The target is a cystatin domain-containing protein from Cyprinus carpio.

Target sequence: MIMSRRRRSSSSAQLERQPLLLLLVNLRISRTMGGSNSSTAVMSDWSPVKPVTPEVKRMCLEMKSQVEESAGVNFAVYIPVDFISTNECGINYTYVIKVDVGGETCVHVKIFQAAGGERNVQDTRYPKSNSDPLFPF

Starting minibinder sequence: SNLRFYRRQLRLEREAAEVIAREPESAAERRETFEILLMQAQSMRRPIMRSARKARNPRVRRQLEELVEEGREIIEDLERRIRANQ

Structure prediction before any mutation:
Amino acid sequence: MIMSRRRRSSSSAQLERQPLLLLLVNLRISRTMGGSNSSTAVMSDWSPVKPVTPEVKRMCLEMKSQVEESAGVNFAVYIPVDFISTNECGINYTYVIKVDVGGETCVHVKIFQAAGGERNVQDTRYPKSNSDPLFPF
Amino acid sequence: SNLRFYRRQLRLEREAAEVIAREPESAAERRETFEILLMQAQSMRRPIMRSARKARNPRVRRQLEELVEEGREIIEDLERRIRANQ
Repeated sequence: MIMSRRRRSSSSAQLERQPLLLLLVNLRISRTMGGSNSSTAVMSDWSPVKPVTPEVKRMCLEMKSQVEESAGVNFAVYIPVDFISTNECGINYTYVIKVDVGGETCVHVKIFQAAGGERNVQDTRYPKSNSDPLFPF
Repeated sequence: SNLRFYRRQLRLEREAAEVIAREPESAAERRETFEILLMQAQSMRRPIMRSARKARNPRVRRQLEELVEEGREIIEDLERRIRANQ
């Protein structure tokens, strides 16, 4: 007779602790970089359009299911191509990413990354053509 | 999923504020850190409001509207903490 053990996952508690620790670290980094001298609610200018970096591409690929939920479509082709980004004092990053979904069609994806490192798809615009410019939304 | 994400972020805001309040730092240093935490709370207001407007399930919409109010309370508390460390 094999005895089965029920274990509560401590990983969930560690993940919540990880975001708090990262949040606190990022607050201190932003403070030492003079972030507290910025106007309240003022975001940095949006970056120029750039090709996705490996980090942005990975983030976008990891968020695919949330993008599909937001757009209401499952994508068989899903290739991040370009992005723009902004932030407030090196925290609160927002990304707008152009993702090729095949058939000369794209989805534009808006992702927020909180100071604790957690990410959320805030919105999508679909369908877009490959020639549509990538703008903040 | 937006509901779970923002609920967690607001919990983290409250927890961070408590940790910052206990740090053995100067009042000016605490104030500056609270100001940055306030920026994060403020940056979430419009996204939570948008999520509430887009929610199709009335129960989810109501819960997101409750989070808008919780976010307002957190912002007011952070503003009080900033004033207390002037």

All structures and substitution effects described here are inferred from computational prediction, not measured.

## Trial 1: F5I and E32M

Phe5, in the binder's first helix, lies against target Phe112, Glu118, Arg119 and Asn120, while Glu32, in the second helix, rests on target Arg31. Together, F5I and E32M make for a far worse predicted binder. The variant cannot be placed reliably on the target. Losing either the broad aromatic ring or the acid beside an arginine could be responsible.

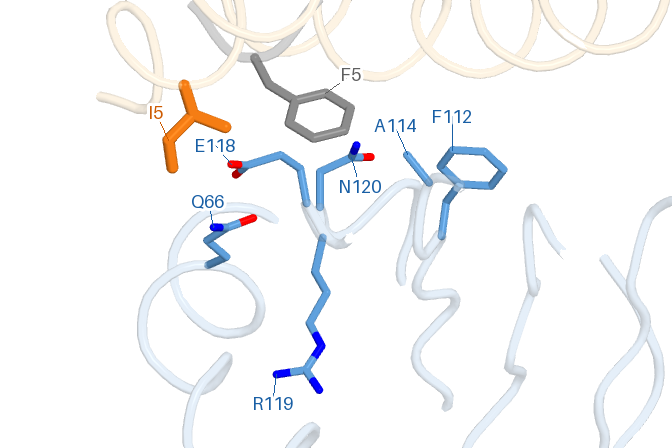
F5I near target Phe112, Glu118, Arg119 and Asn120, with the old side chain gray, the new one orange and target residues blue. Only one of the repeated predictions is pictured each time, with dashes for its possible hydrogen bonds; only those that persist from model to model count as bonds in the text.

## Trial 2: Q9R

Binder Gln9 hydrogen-bonds to target Glu118. After Q9R, the binder is expected to show a large loss in affinity relative to the parent, the best design so far. Arg9 settles against target Ala114 instead of pairing with the glutamate. Binder Tyr6 gains a hydrogen bond to target Gln122, but binder Ala16 and Leu37 both leave target Leu23. The longer side chain probably disturbs how the helices sit.

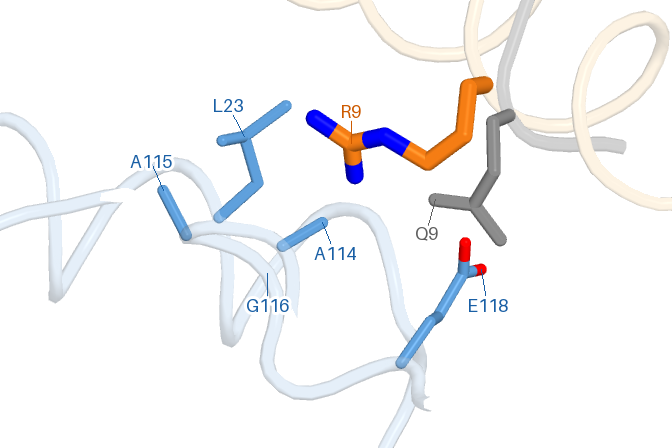
Q9R with target Leu23, Ala114, Ala115, Gly116 and Glu118.

## Trial 3: A16G

Ala16, in the binder's first helix, touches target Leu23. Computationally, the binder carrying A16G binds far less favorably than the parent. No dependable complex emerges. Glycine removes a nonpolar contact and tends to destabilize helices, and either effect could explain the loss.

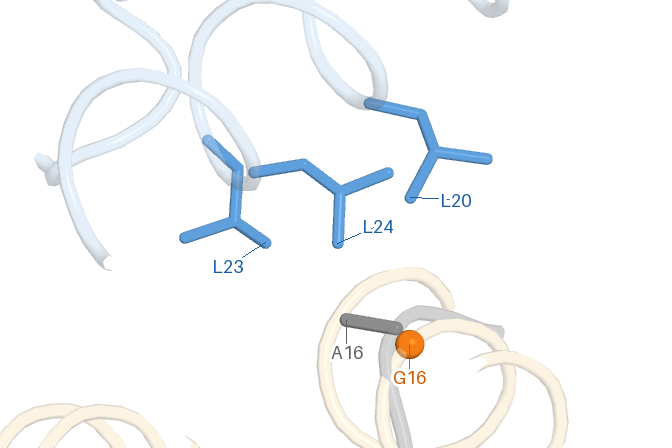
A16G laid onto the parent's pose, with target Leu20, Leu23 and Leu24.

## Trial 4: F5Y

F5Y adds a hydroxyl to the binder ring that meets target Phe112 and the strand from Glu118 to Asn120. It makes for a much worse predicted binder, with no trustworthy docking arrangement. Aromatic character alone is evidently insufficient. The site may lack room for the hydroxyl, or a partner for it.

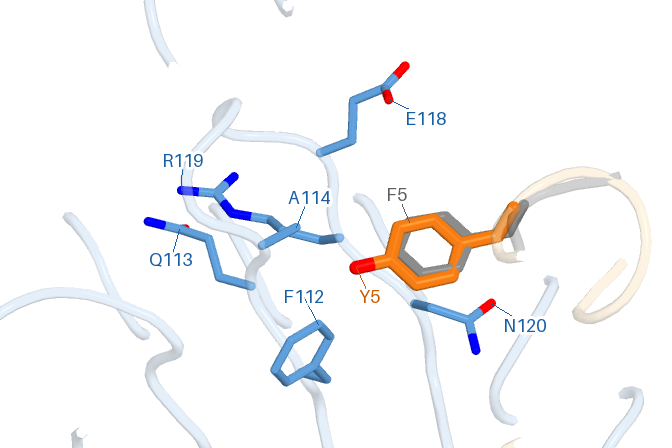
F5Y laid onto the parent's pose, with target Phe112, Ala114, Glu118, Arg119 and Asn120.

## Trial 5: E13Y

Glu13, in the binder's first helix, has no consistent target contact. After E13Y, the binder shows a predicted gain in affinity over the parent. Tyr13 only grazes target Leu23, but other contacts shift. Binder Met39 reaches target Thr40, and binder Gln40 trades its hydrogen bond to the target Ala115 backbone for one to Asn92 while meeting Ile91. Binder Leu37 leaves target Leu23. The ring may suit this nonpolar neighborhood better than an acid, with part of the benefit indirect. E13Y is carried forward.

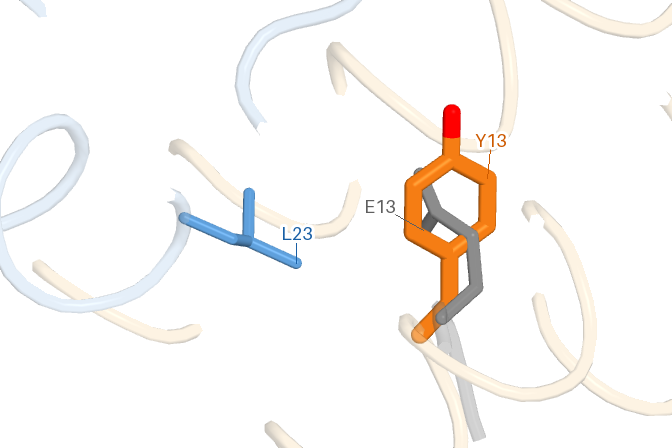
E13Y beside target Leu23.

## Trial 6: Y6R and E23I

Binder Tyr6 lightly touches target Asn120 and Gln122, and Glu23, in the loop after the first helix, forms a salt bridge with target Arg28. With Y6R and E23I, computed binding is far less favorable than the parent's. The binder's position becomes uncertain. A ring and a charge pair disappear together, so their costs cannot be separated.

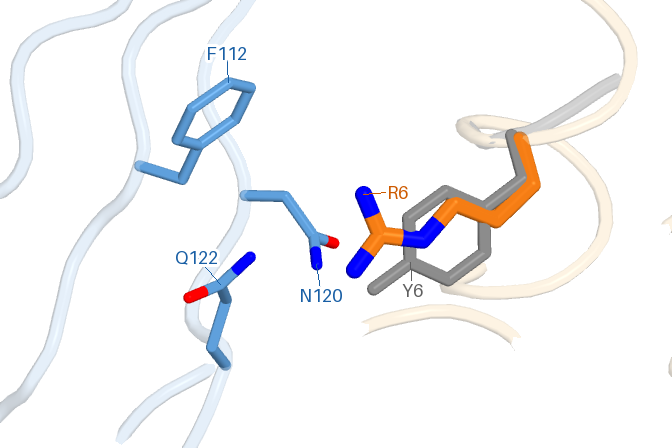
Y6R with target Phe112, Asn120 and Gln122.

## Trial 7: E32I and E35Y

In the binder's second helix, Glu32 rests on target Arg31 and Glu35 brushes target Ser36. E32I with E35Y makes for a far worse predicted binder. Ile32 still meets Arg31 and Tyr35 skims target Ser39, but binder Met39 loses target Thr40 and Ala41. Removing two acids near an arginine may weaken electrostatic attraction, though neither substitution is isolated.

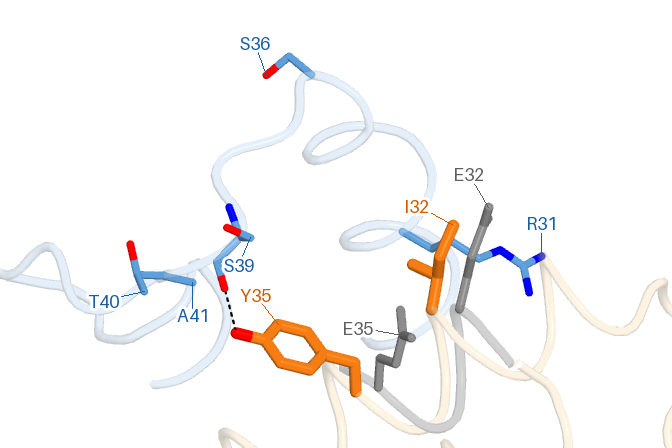
E32I and E35Y with target Arg31, Ser36, Ser39, Thr40 and Ala41.

## Trial 8: E25S

Binder loop residue Glu25 forms salt bridges with target Arg28 and Arg31. After E25S, the binder is expected to lose affinity relative to the parent. Ser25 makes no lasting contact, the backbone hydrogen bond between binder Glu29 and Arg31 disappears, and binder Met39 leaves target Thr40. Serine presumably lacks the reach and charge to hold the two arginines.

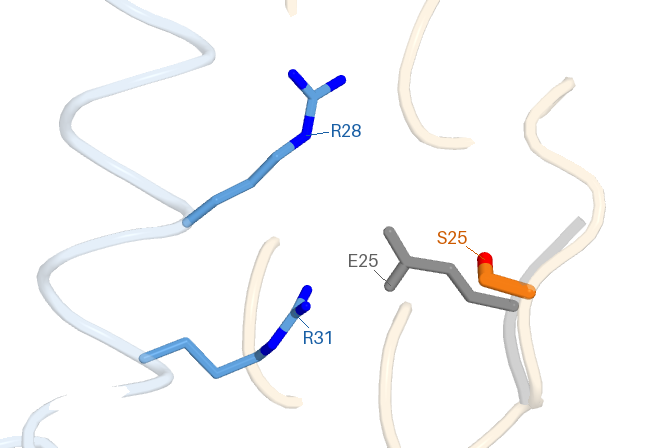
E25S with target Arg28 and Arg31.

## Trial 9: E23Q and K54Y

Binder Glu23 pairs with target Arg28, and Lys54, in the second helix, pairs with target Asp123. Computationally, the binder carrying E23Q and K54Y binds much less favorably than the parent. Gln23 hardly reaches Arg28, and Tyr54 finds no steady partner. Binder Glu25 also loses Arg28, and binder Ser43 loses its hydrogen bond to target Glu88. Releasing charge pairs at both ends of the interface may loosen the whole arrangement.

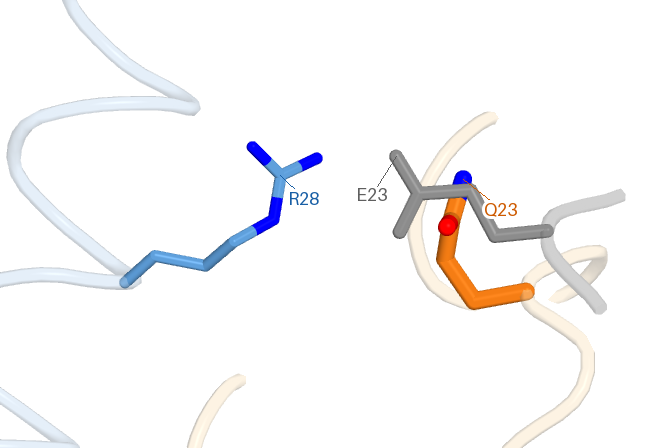
E23Q beside target Arg28.

## Trial 10: F5Y and M39Q

Binder Phe5 sits against target Phe112 and Glu118 to Asn120, while binder Met39 covers target loop residues Thr40 and Ala41. F5Y with M39Q makes for a far worse predicted binder, without a well-defined complex. F5Y did the same alone, so this says little about Gln39.

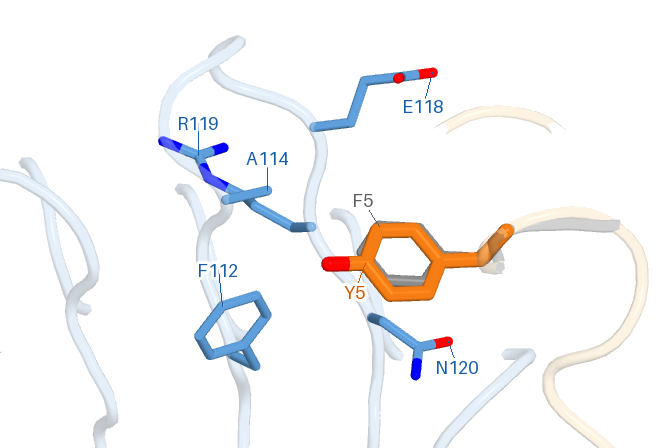
F5Y laid onto the parent's pose, with target Phe112, Ala114, Glu118, Arg119 and Asn120.

## Trial 11: S1N and Y13N

Binder Ser1 has no regular target contact, and binder Tyr13 grazes target Leu23. After S1N and Y13N, predicted affinity falls far below the parent's. Neither asparagine engages the target, and the contacts that binder Met39 and Gln40 gained with E13Y vanish. That reversal points to position 13 and suggests the ring contributes more than simply replacing an acid, although S1N is not tested separately.

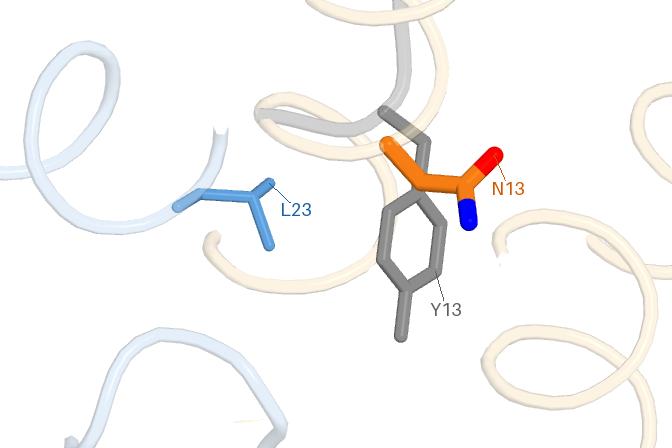
Y13N beside target Leu23.

## Trial 12: F5I and E32R

Binder Phe5 contacts target Phe112 and Glu118 to Asn120, and binder Glu32 contacts target Arg31. With F5I and E32R, modelled binding is far less favorable than the parent's. No reliable placement is found. Arg32 could repel Arg31, but every variant lacking Phe5 has behaved this way, making the ring's loss a plausible sufficient cause.

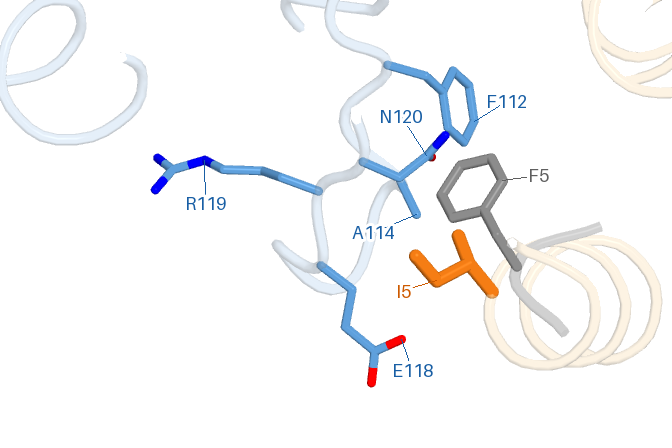
F5I with target Phe112, Ala114, Glu118, Arg119 and Asn120.

## Trial 13: M39A

Binder Met39 lies on target Thr40 and Ala41. M39A makes for an essentially unchanged predicted binder. Ala39 keeps only the Ala41 contact, so a long side chain seems unnecessary here. The Met39 contacts lost in earlier trials were therefore probably symptoms of a shifted interface. The parent stays.

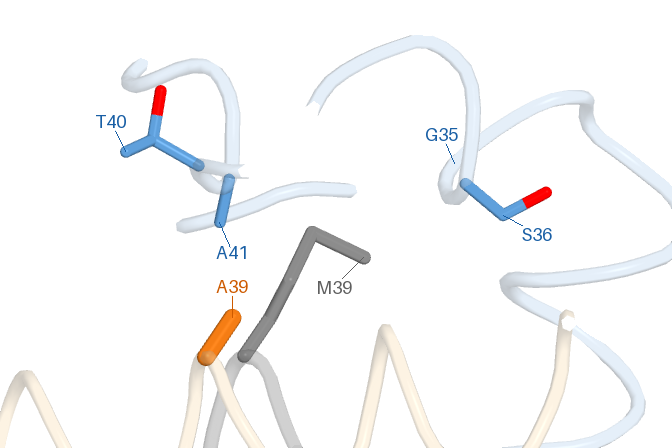
M39A with target Gly35, Ser36, Thr40 and Ala41.

## Trial 14: S43N and P47M

In the binder's second helix, Ser43 hydrogen-bonds to target Glu88 and Pro47 just reaches target Gln122. After S43N and P47M, the binder is expected to gain affinity over the parent. Asn43 only brushes target Glu88, Asn92 and Phe112, while Met47 lies against Phe112 and Gln122. Binder Met44 leaves Phe112, binder Tyr13 settles onto target Leu23, and binder Arg50 moves away from the like-charged target Lys110. Methionine plausibly adds nonpolar coverage and suits a helix better than proline, but the gain belongs to the pair. Both are carried forward.

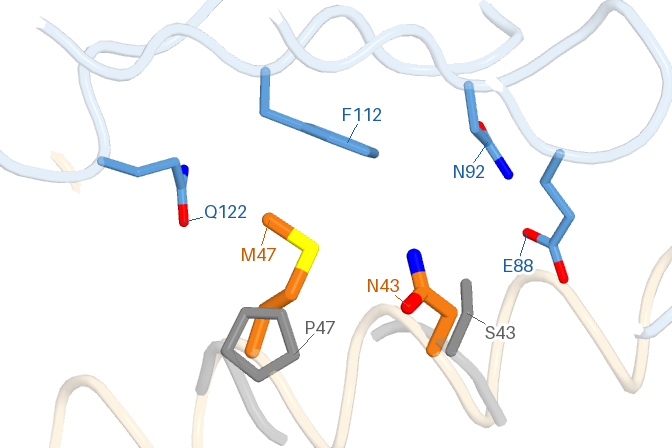
S43N and P47M with target Glu88, Asn92, Phe112 and Gln122.

## Trial 15: E23Q and E35K

Binder Glu23 forms its salt bridge with target Arg28, and binder Glu35 lightly touches target Ser36. Computationally, the binder carrying E23Q and E35K binds comparably to the parent. Gln23 loses target contact, Lys35 rests on Ser36, and binder Met47 leaves target Gln122. Unless the substitutions offset each other, neither acid is essential. That shifts suspicion toward K54Y in trial 9, although the parent differed. Neither substitution is kept.

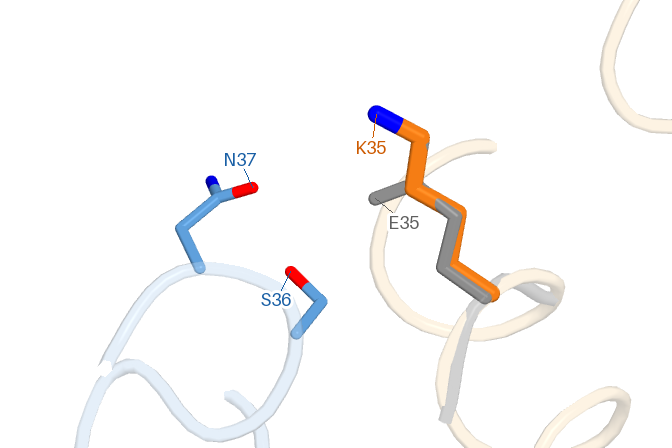
E35K with target Ser36 and Asn37.

## Trial 16: N2L and E23Y

Binder Asn2 hydrogen-bonds to target Asn120, and binder Glu23 pairs with target Arg28. N2L with E23Y leaves the predicted binder about as good as the parent. Leu2 skims target Asn120, Val121 and Gln122, and Tyr23 lies against Arg28. Binder Tyr6 gains a hydrogen bond to Gln122, while binder Arg50 again approaches target Lys110. New contacts may balance the lost polar ones, or those may matter little. The parent stays.

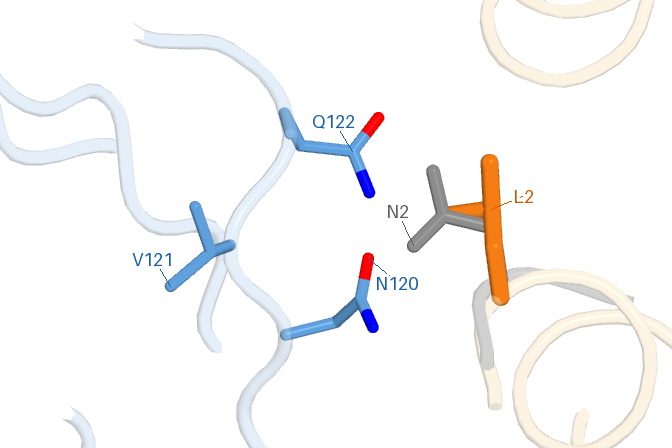
N2L with target Asn120, Val121 and Gln122.

## Trial 17: N2M and Q40L

Binder Asn2 hydrogen-bonds to target Asn120, and binder Gln40 to target Asn92. After N2M and Q40L, the binder shows a predicted gain in affinity over the parent. Met2 makes only glancing contacts, while Leu40 nestles against target Glu88 and Ile91. Binder Tyr13 now hydrogen-bonds to Asn92, binder Asn43 to Glu88 and binder Tyr6 to target Gln122, though binder Glu29 loses its backbone bond with target Arg31. Leucine may help by adding nonpolar contact while leaving Asn92 to the tyrosine, but its effect is not isolated. Both are carried forward.

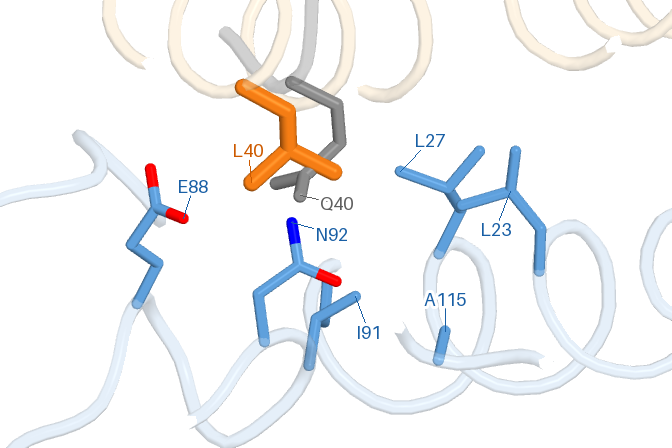
Q40L with target Leu23, Leu27, Glu88, Ile91, Asn92 and Ala115.

## Trial 18: R8Y and K54M

Binder Arg8 forms a salt bridge with target Glu118. Binder Lys54 forms one with target Asp123 and hydrogen-bonds to the target Gln122 backbone. With R8Y and K54M, computed binding is comparable to the parent's. Tyr8 hydrogen-bonds to the target Leu15 backbone and touches Glu16, Pro19 and Glu118, while Met54 still rests on Asp123. The wider contact may compensate for both lost bridges. Position 54 thus need not be charged here, and Tyr54 may have differed by failing to keep contact. Neither substitution is kept.

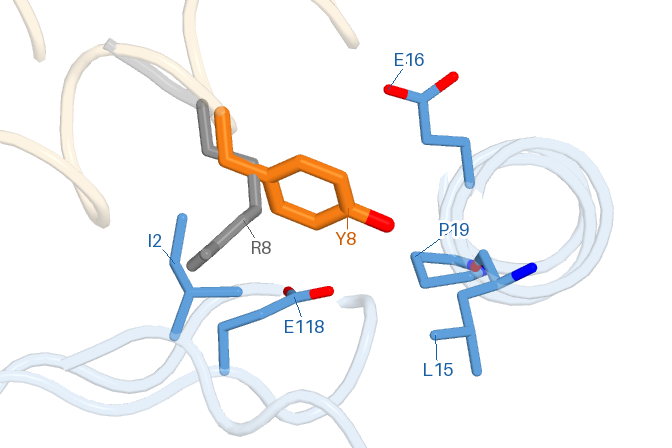
R8Y with target Ile2, Leu15, Glu16, Pro19 and Glu118.

## What this target wants

The best design is the trial 17 variant, carrying N2M, E13Y, Q40L, S43N and P47M. It is predicted to bind far better than the starting design, with a confidently modelled interface.

Final sequence: SMLRFYRRQLRLYREAAEVIAREPESAAERRETFEILLMLAQNMRRMIMRSARKARNPRVRRQLEELVEEGREIIEDLERRIRANQ

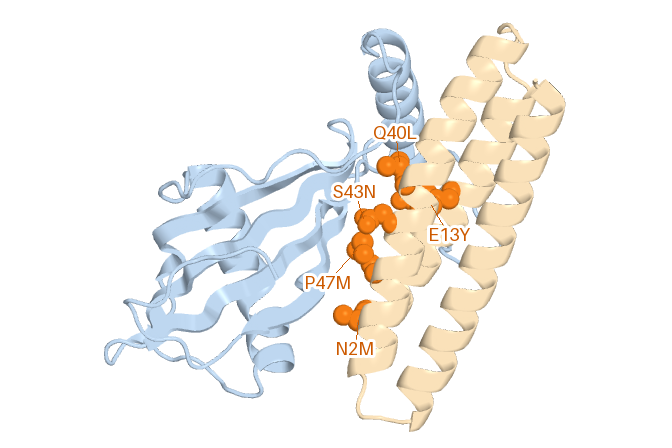
The final complex, with the target pale blue, the binder pale orange and side chains that differ from the start as orange spheres.

On the binder's first helix, the predictions favor phenylalanine at 5 against target Phe112 and Glu118 to Asn120, glutamine at 9 for Glu118, tyrosine at 13 between Leu23 and Asn92, and alanine over glycine at 16. Binder Leu12, Val19, Ile20, Ile36 and Leu37 cover the target's leucine-rich helix, though none was varied.

They also favor an acid at binder position 25 for target Arg28 and Arg31. On the second helix, they support Leu40 against target Ile91, Asn43 beside Glu88 and Met47 on Phe112, each introduced as part of a pair. Binder positions 2, 8, 23, 35, 39 and 54 tolerate some change, although only 39 was varied alone.

The clearest substitutions to avoid are F5Y, Q9R, A16G and E25S. Replacing binder Phe5 with isoleucine, Tyr6 with arginine, Tyr13 with asparagine or Lys54 with tyrosine, or removing the acid at 32, also looks risky in the predictions, but that evidence comes only from paired substitutions.